The starting design was a 120-residue nanobody directed at a Pseudomonas RelE/ParE family toxin, from a type II toxin-antitoxin system.

Target sequence: MKKIEVVFTSTGELSAKKLRHNLVQRRGKPVANQLVNKLIQSIMDRLSEHPLSCPVSPQASQLGVLHYREYNTDGYRVLYEYFPEEHLVTVALVLSQQQSVEQMLTDYCLLWMPDQLSF

Starting nanobody: QVQLQESGGGLVQPGGSLRLSCAASGSIINIQDMGWYRQTPGNQRELVATITGIGAARYADSLKGRFTISRENAENTVYLQMNSLKPEDTAIYYCKYIDAEFGRGHYSYWGQGTQVTVSS

Co-folded model of the target and the binder:
Amino acid sequence: MKKIEVVFTSTGELSAKKLRHNLVQRRGKPVANQLVNKLIQSIMDRLSEHPLSCPVSPQASQLGVLHYREYNTDGYRVLYEYFPEEHLVTVALVLSQQQSVEQMLTDYCLLWMPDQLSF
Amino acid sequence: QVQLQESGGGLVQPGGSLRLSCAASGSIINIQDMGWYRQTPGNQRELVATITGIGAARYADSLKGRFTISRENAENTVYLQMNSLKPEDTAIYYCKYIDAEFGRGHYSYWGQGTQVTVSS
């Protein structure tokens, strides 16, 4: 039986690194690593088994981006896309509840989109 | 265009160990998710392990902690440490690199594979 593969895009990776950095500043390195590791494992567990269990992201939808679903867990927001024919979930953003989805989509997705960087 | 170079396969006795490596090169913008799959004749490739660009690893349930995936610091090289090898681990092991970007779909790149044979 084929398991759904969960991967991070470049923006998913960078946003998770930024989240970890901010947590280190507030909570110290051991606690921050524990929280981020737990969050990453929760993302992979939930989305590999139940990729359709999370609603379409309201905040991304307001920006005209209609294909992201939003997994909310423990005060974090995870924007992801599911490709059922390929058994694949891609995680595009990992955010705290204090981070703006609009700002993060602006900062990461428009500035780091592959079409703009792959000349 | 991403190119993958696997190495480290070979013949080993049951209970032995091997370390596979996979180096990704080419048009790489960032450290991306990589993984190992294996295939026996007549079967589909099956997941062995994956590792995200941020270092989180995930394993097939059937491996019972015998294999460890890791990646070198800030590199697009991943390793699969395979311990306590059994004859049923005999397969071609493939490295996979996934280039998944926001709003554009994704591309999977596969290596040529490296043979692992476990026999007494």
């Amino acid at each position: 039986m084929k398991k759904i593969e969960v991967v991070f895009t470049s923006t998913g990776e960078l946003s998770a690194k930024k989240l970890r950095h901010n947590l280190v500043q507030r909570r110290g390195k051991p606690v921050a690593n524990q929280l981020v590791n737990k969050l990453i494992q929760s993302i992979m567990d939930r989305l590999s088994e139940h990729p359709l269990s999370c609603p379409v992201s309201p905040q991304a939808s307001q920006l005209g981006v209609l294909h992201y679903r939003e997994y909310n867990t423990d005060g974090y927001r995870v924007l992801y896309e599911y490709f059922p024919e390929e058994h694949l979930v891609t995680v595009a953003l990992v955010l705290s509840q204090q981070q703006s989805v609009e700002q993060m989509l602006t900062d990461y997705c428009l500035l780091w989109m592959p079409d703009q960087l792959s000349f | 265009q991403v190119q993958l170079q696997e190495s480290g396969g070979g013949l080993v006795q049951p209970g032995g160990s091997l370390r596979l490596s996979c180096a990704a090169s080419g048009s790489i913008i960032n450290i991306q998710d990589m993984g190992w799959y294996r295939q026996t004749p007549g079967n589909q490739r099956e997941l062995v392990a994956t590792i995200t660009g941020i270092g989180a690893a995930r394993y097939a349930d059937s491996l019972k902690g015998r294999f460890t995936i890791s990646r070198e610091n800030a590199e697009n090289t991943v390793y699969l440490q395979m311990n306590s090898l059994k004859p049923e681990d005999t397969a071609i092991y493939y490295c996979k690199y996934i280039d998944a970007e926001f709003g554009r779909g994704h591309y999977s790149y596969w290596g040529q594979g490296t043979q692992v044979t476990v026999s007494s």

All structures and effects on binding described here were computed, not measured. Numbering runs sequentially along each chain, not by an antibody scheme.

The nanobody lay along the target's strand from Glu5 to Phe8. Binder Asp33 in CDR1 hydrogen-bonded to the backbone of target Phe8, while binder Tyr37 and Lys96 engaged target Glu5. In CDR2, Thr52 and Ile54 covered a hydrophobic patch formed by target Phe8, Ile40 and Met44, and Arg58 reached target Asp45 and Ser48. In CDR3, Phe102 rested against target Tyr68 and the C-terminal region. This design was the first template, the best design so far, on which substitutions were made.

## Round 1: position 101

For the variant changing glutamate 101 to lysine, we'd expect weaker binding than the template's. Glu101 in CDR3 had hydrogen-bonded to target Ser10, at the start of a helix, where a negative charge is often favorable. Reversing the charge may have spoiled that match, but the variant could not be placed reliably on the target.

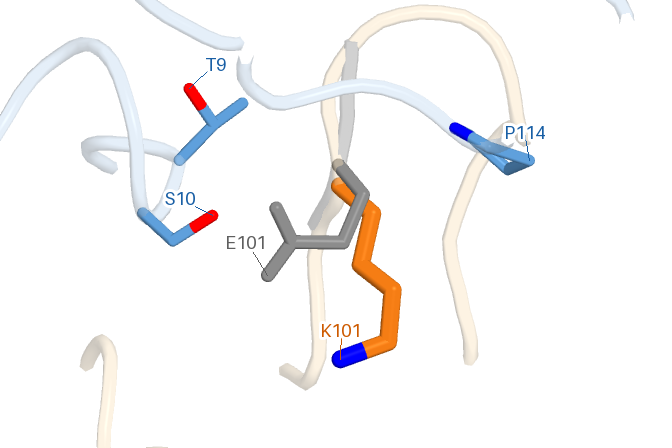
Glutamate 101 to lysine near target Thr9 and Ser10, with the old side chain gray, the new one orange and target residues blue. Throughout, dashed lines are the polar contacts of just the one model drawn; the text follows the consensus of the predictions, so the two can differ.

## Round 2: positions 33 and 98

Changing aspartate 33 to glycine and isoleucine 98 to proline was predicted to be detrimental to binding. Both original residues had touched target Val7, with Asp33 also bonding to the Phe8 backbone and Ile98 contacting Glu5. Glycine removes a side chain and proline constrains the backbone, so either could have disrupted this area. The modelled arrangement was too uncertain to say more.

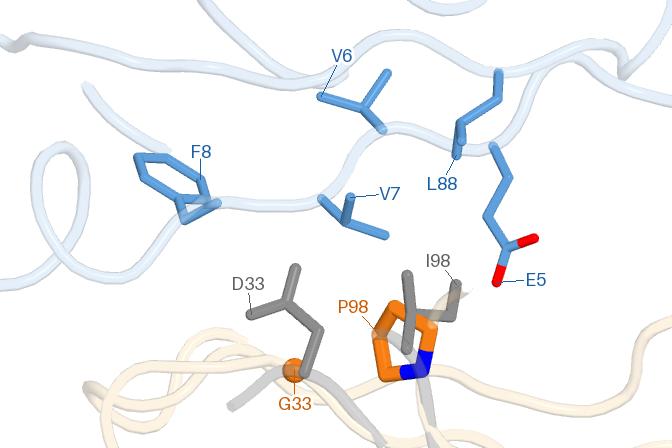
Aspartate 33 to glycine and isoleucine 98 to proline, laid onto the template's pose beside target Glu5, Val7 and Phe8.

## Round 3: position 33

Versus the template, the aspartate 33 to asparagine variant was probably the stronger binder. Asn33 kept both the packing on target Val7 and the hydrogen bond to the Phe8 backbone. A neutral amide may be easier to bury against a strand than a carboxylate. Elsewhere, binder Phe102 gained contact with target Ala92, while binder Asn30 left target Ser10. This became the template.

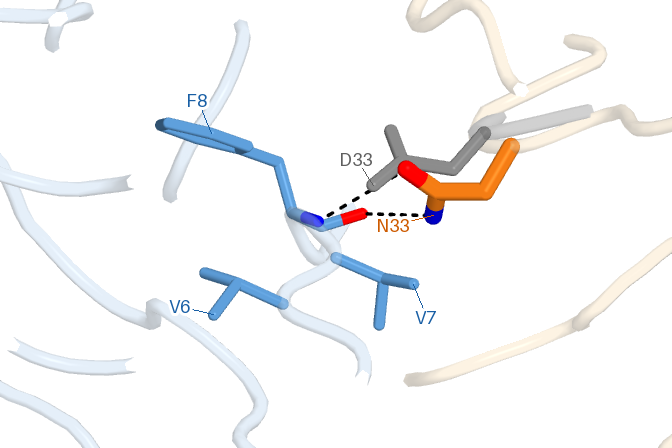
Aspartate 33 to asparagine beside target Val6, Val7 and Phe8.

## Round 4: positions 53, 58 and 102

Glycine 53 to aspartate, arginine 58 to lysine and phenylalanine 102 to tyrosine were together predicted to be strongly affinity-reducing. Gly53 had sat near target Glu13 and Lys17, Arg58 against Met44, and Phe102 among Tyr68, Ala92, Leu105 and Leu110. The variant added a charge at the first site and a hydroxyl at the largely hydrophobic last one. With no dependable model of the complex, the cause remained open.

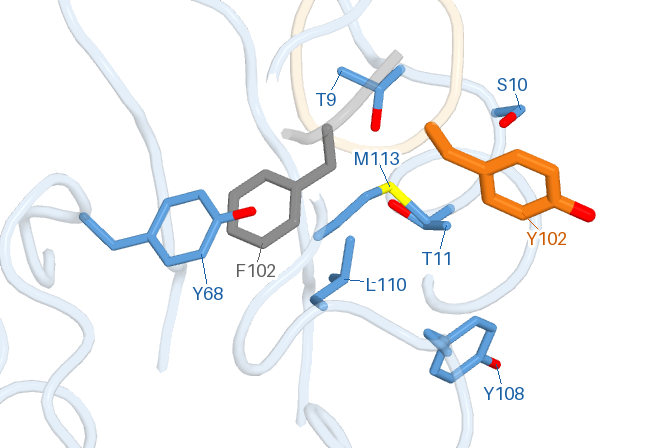
Phenylalanine 102 to tyrosine near target Thr9, Tyr68 and Leu110.

## Round 5: positions 56, 57 and 102

Alanine 56 to glycine, alanine 57 to threonine and phenylalanine 102 to isoleucine were likely, as a set, to benefit binding. Gly56 lay lightly against target Ile40, Gln41 and Met44. Position 57, previously without a steady contact, now hydrogen-bonded through its backbone to target Gln41, suggesting that losing the neighboring methyl let CDR2 settle against the helix. The smaller Ile102 packed on target Thr9 and Leu110. All three entered the template, their separate contributions unresolved by this round.

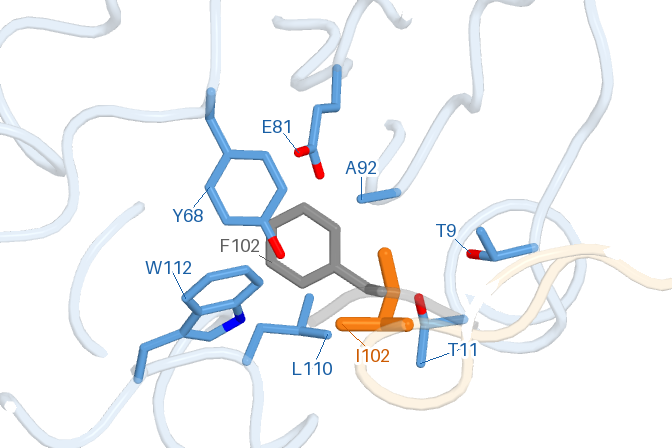
Phenylalanine 102 to isoleucine near target Thr9, Ala92 and Leu110.

## Round 6: positions 53 and 101

Changing glycine 53 to arginine and glutamate 101 to tyrosine was expected to weaken binding. Arg53 formed a salt bridge with target Glu13 but also approached the positive Lys17. Tyr101 gave up the hydrogen bond to target Ser10 and only brushed the surface. The new salt bridge apparently did not cover these costs.

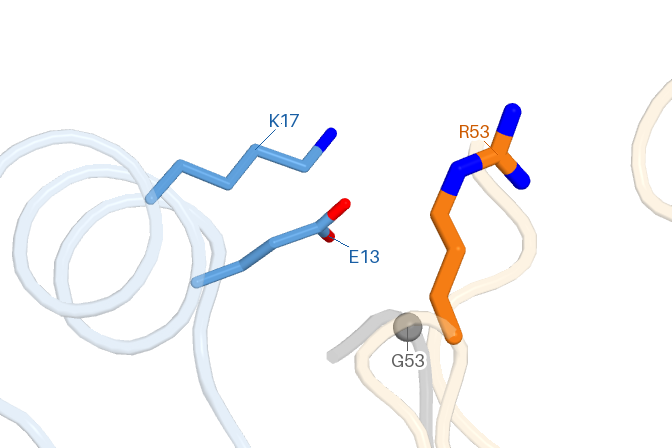
Glycine 53 to arginine beside target Glu13 and Lys17.

## Round 7: position 56

With glycine 56 to alanine alone, we'd expect weaker binding than the template's. The restored methyl packed on target Met44, and binder Arg58 gained a bond to the target Ile4 backbone. However, binder Thr57 lost its bond to Gln41, Ile54 left target Lys17, and Leu47 left target Lys3. Even a methyl seemed enough to shift CDR2, supporting a role for glycine in round 5.

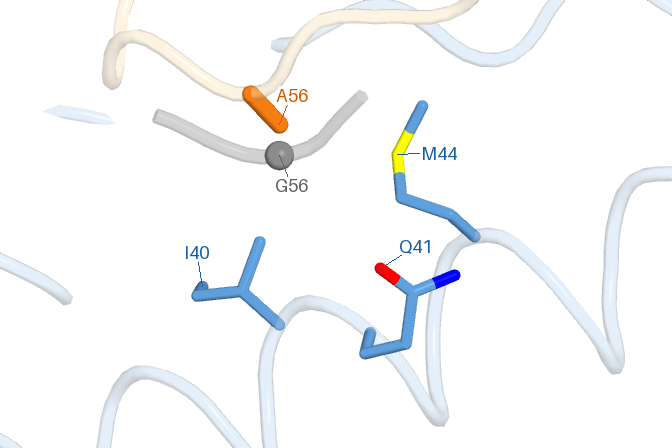
Glycine 56 to alanine facing target Ile40, Gln41 and Met44.

## Round 8: position 58

Arginine 58 to asparagine was predicted to be beneficial for binding. Arg58 had made salt bridges with target Asp45 and Glu49, but sat close to the like-charged Lys3. Asn58 gave up those bridges, kept the Met44 contact and Ser48 hydrogen bond, and packed on Lys3. Binder Tyr59 gained a backbone hydrogen bond to Lys3, binder Tyr37 packed on Glu5, and binder Gln32 traded target Ser10 for Glu13. A short, neutral side chain may have suited this mixed-charge surface better. Asn58 was carried forward.

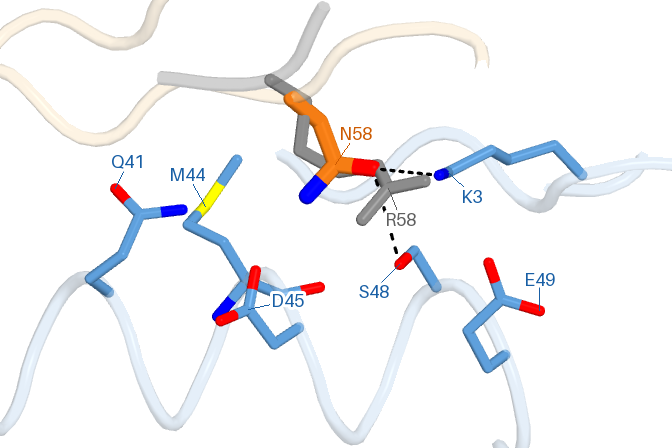
Arginine 58 to asparagine among target Lys3, Met44, Asp45, Ser48 and Glu49.

## Round 9: position 52

The threonine 52 to valine variant was probably about as good a binder as the template. Valine has nearly the same shape and packed on the same target residues, Phe8 and Met44. That suggested shape mattered more here than the hydroxyl. The template kept Thr52.

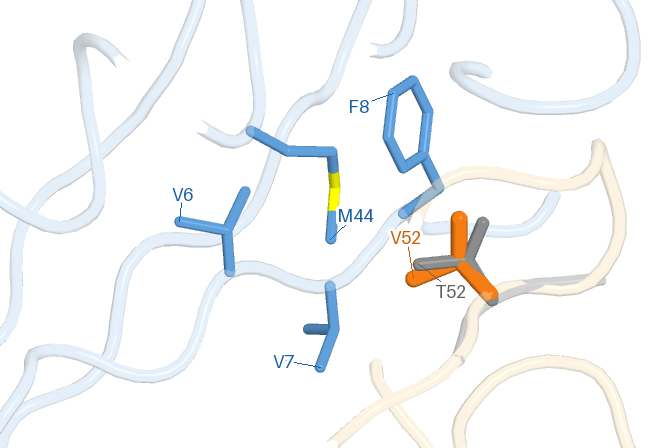
Threonine 52 to valine against target Phe8 and Met44.

## Round 10: position 53

Glycine 53 to aspartate, now on its own, was classed by the prediction as affinity-reducing. Asp53 formed a salt bridge with target Lys17 but pressed against the negative Glu13, which binder Gln32 no longer packed on. This mirrored Arg53: with opposite charges side by side on the target, either sign met a repelling neighbor.

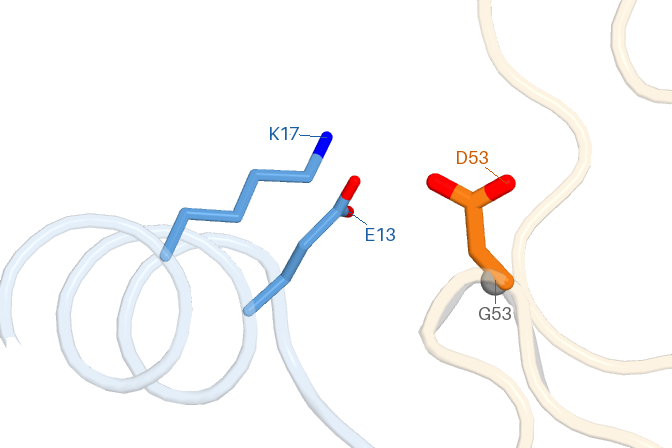
Glycine 53 to aspartate beside target Glu13 and Lys17.

## Round 11: position 56

Glycine 56 to alanine, applied to the template containing Asn58, was likely to be very detrimental to binding. Ala56 again packed on target Met44 while the bond from binder Thr57 to Gln41 and the contact from binder Ile54 to Lys17 disappeared. Binder Tyr37 also stopped packing on target Glu5. One added hydrophobic contact seemed poor compensation for a displaced loop.

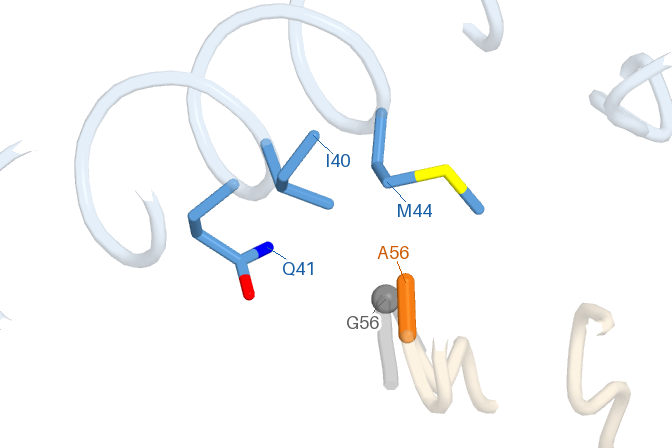
Glycine 56 to alanine near target Ile40, Gln41 and Met44.

## Round 12: positions 32, 53 and 100

Combining glutamine 32 to histidine, glycine 53 to isoleucine and alanine 100 to histidine was expected to make binding much weaker. Ile53 packed on target Glu13, which His32 only grazed where Gln32 had packed. His100 contacted target Thr9 and Thr90, where alanine had made only light contact. Binder Ile54 lost target Lys17, and Tyr37 lost its packing on Glu5. The added bulk may have crowded the interface, though no single substitution could be blamed.

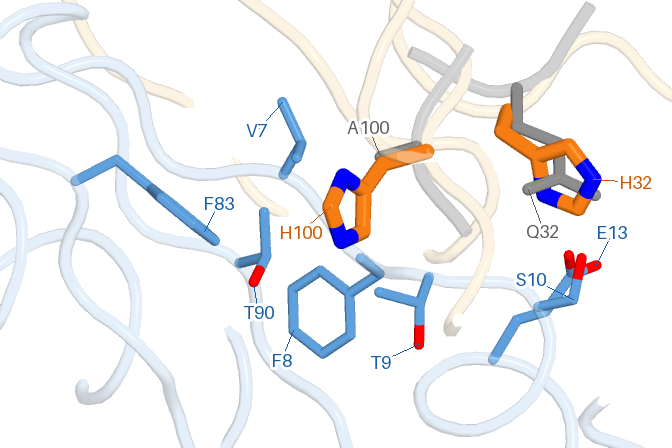
Alanine 100 to histidine and glutamine 32 to histidine near target Thr9, Glu13 and Thr90.

## Round 13: positions 56, 102 and 103

For glycine 56 to alanine with isoleucine 102 to alanine and glycine 103 to methionine, we'd expect weaker binding. Met103 reached target Leu110 and Trp112, and binder Ala100 packed on Thr9, but Ala102 was too short to keep isoleucine's packing. Ala56 once more came with the loss of CDR2's contacts to target Gln41 and Lys17, and binder Thr52 left Met44. Any benefit from methionine could have been masked.

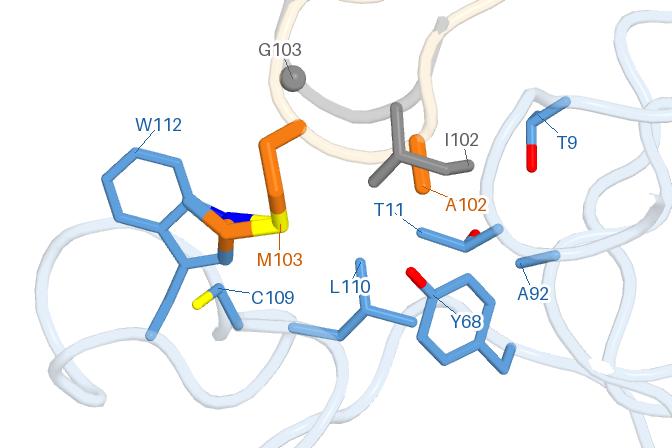
Isoleucine 102 to alanine and glycine 103 to methionine near target Thr9, Leu110 and Trp112.

## Round 14: position 33

Asparagine 33 to glutamate was predicted to be detrimental to binding. Glu33 still touched target Val7, but lost the hydrogen bond to the Phe8 backbone and brought a negative charge near Glu5. Binder Gln32 shifted from target Glu13 to Thr9, and Tyr37 stopped packing on Glu5. Together with round 3, this pointed to a preference for a short, neutral, polar side chain.

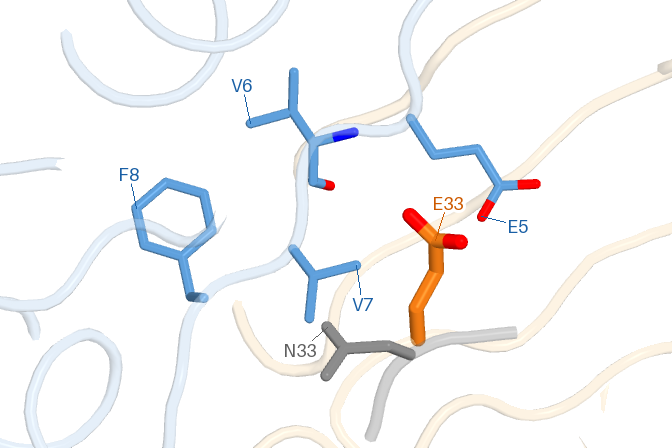
Asparagine 33 to glutamate beside target Glu5, Val7 and Phe8.

## Round 15: positions 52, 53 and 59

The variant with threonine 52 to asparagine, glycine 53 to serine and tyrosine 59 to glutamate was probably a far weaker binder. Ser53 gained a hydrogen bond to target Glu13. However, Asn52 kept only Phe8 of its two hydrophobic partners, and Glu59 lost the backbone bond to target Lys3 without forming a salt bridge. Those losses may have contributed, but were not tested separately.

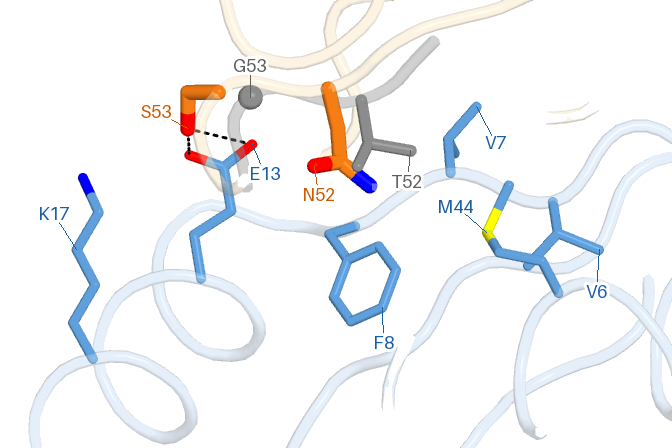
Threonine 52 to asparagine and glycine 53 to serine near target Phe8, Glu13 and Met44.

## Round 16: positions 98 and 103

Isoleucine 98 to threonine with glycine 103 to arginine was predicted to be affinity-enhancing. Thr98 kept the packing on target Val7 and hydrogen-bonded to Glu5, where isoleucine had only packed. With a methyl and a hydroxyl, threonine can serve both neighbors. Arg103 merely skimmed target Trp112 and Met113. Binder Ala100 gained packing on Thr9, while Tyr37 lost its packing on Glu5. Thr98 offered the clearer explanation, but it was not isolated, and both substitutions joined the template.

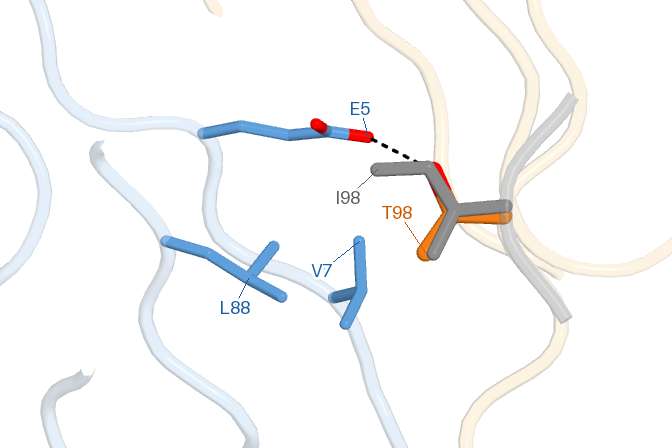
Isoleucine 98 to threonine beside target Glu5, Val7 and Leu88.

## Round 17: positions 54, 56 and 103

Isoleucine 54 to leucine, glycine 56 to asparagine and arginine 103 to leucine were together likely to harm binding greatly. Leu54 kept isoleucine's partners and added target Ala16, while Leu103 found no lasting contact. Asn56 packed on target Ile40. Binder Asn58 lost its packing on Met44, and Ile102 left Ala92. A side chain at position 56 was a plausible cause, given the alanine results.

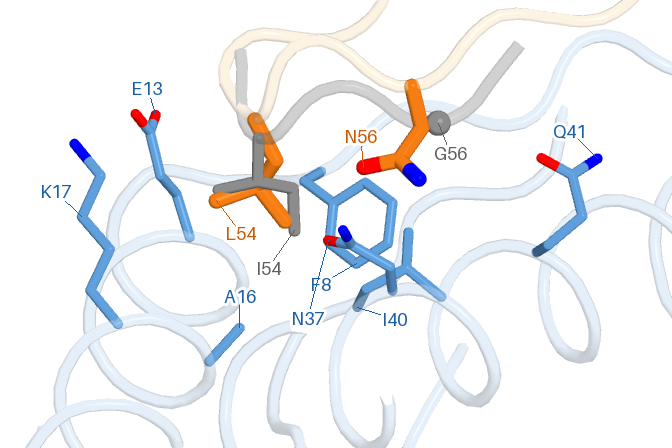
Isoleucine 54 to leucine and glycine 56 to asparagine near target Phe8, Ala16 and Ile40.

## Round 18: positions 56, 59 and 102

Introducing glycine 56 to arginine, tyrosine 59 to methionine and isoleucine 102 to leucine was expected to make binding much weaker. Arg56 packed on target Ile40 and bonded to Gln41, but binder Thr57 lost its own bond to Gln41, and Asn58 lost its bond to Ser48. Met59 made no stable contact, and Leu102 abandoned target Thr9, Ala92 and Cys109. At Glu5, binder Thr50 replaced Leu47. Both CDR2 and CDR3 appeared less well seated.

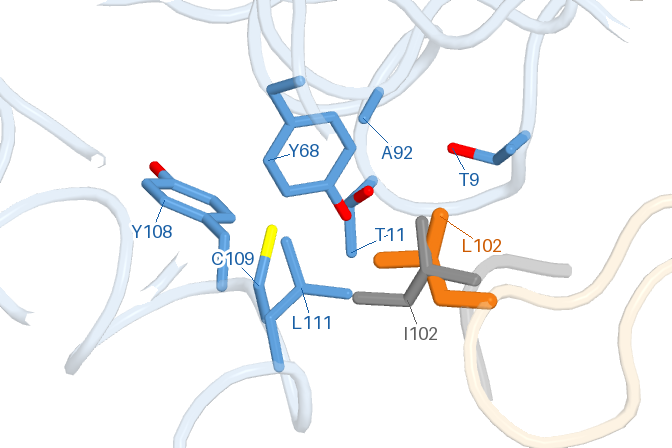
Isoleucine 102 to leucine near target Thr9, Ala92 and Cys109.

## What the target wants

The best design overall came from round 16. It carried Asn33, Gly56, Thr57, Asn58, Thr98, Ile102 and Arg103, had a confidently modelled interface, and was predicted to bind far better than the start.

Final nanobody: QVQLQESGGGLVQPGGSLRLSCAASGSIINIQNMGWYRQTPGNQRELVATITGIGGTNYADSLKGRFTISRENAENTVYLQMNSLKPEDTAIYYCKYTDAEIRRGHYSYWGQGTQVTVSS

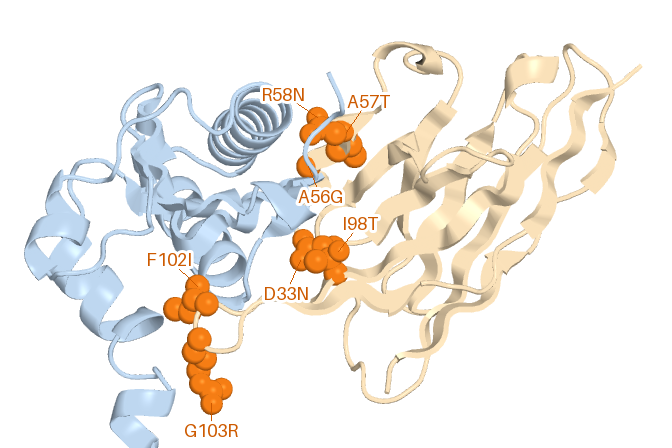
The final complex, with the target pale blue, the binder pale orange and side chains that differ from the start as orange spheres.

Along the target's strand, the predictions favored compact polar residues: binder Asn33 for the Phe8 backbone and Thr98 for Glu5 and Val7, with Tyr37 and Lys96 also holding Glu5. Binder Asp61 paired with target Lys3, Glu101 bonded to Ser10, and His106 packed on Phe83 and Leu88.

Over the target's Phe8, Ile40 and Met44 patch, they favored threonine or valine at binder position 52, alongside Ile54. Glycine at 56 appeared to let the Thr57 backbone reach target Gln41, and neutral Asn58 suited Met44 and Ser48. Ile102 packed on target Thr9, Ala92 and Cys109, although it was never tested alone, and Arg103 had no clear role.

The predictions disfavored acidic residues at position 33, every variant that replaced Glu101, and every variant that put a side chain on Gly53 or Gly56. On this target, they generally favored a close fit with small side chains over added bulk or salt bridges beside a like charge.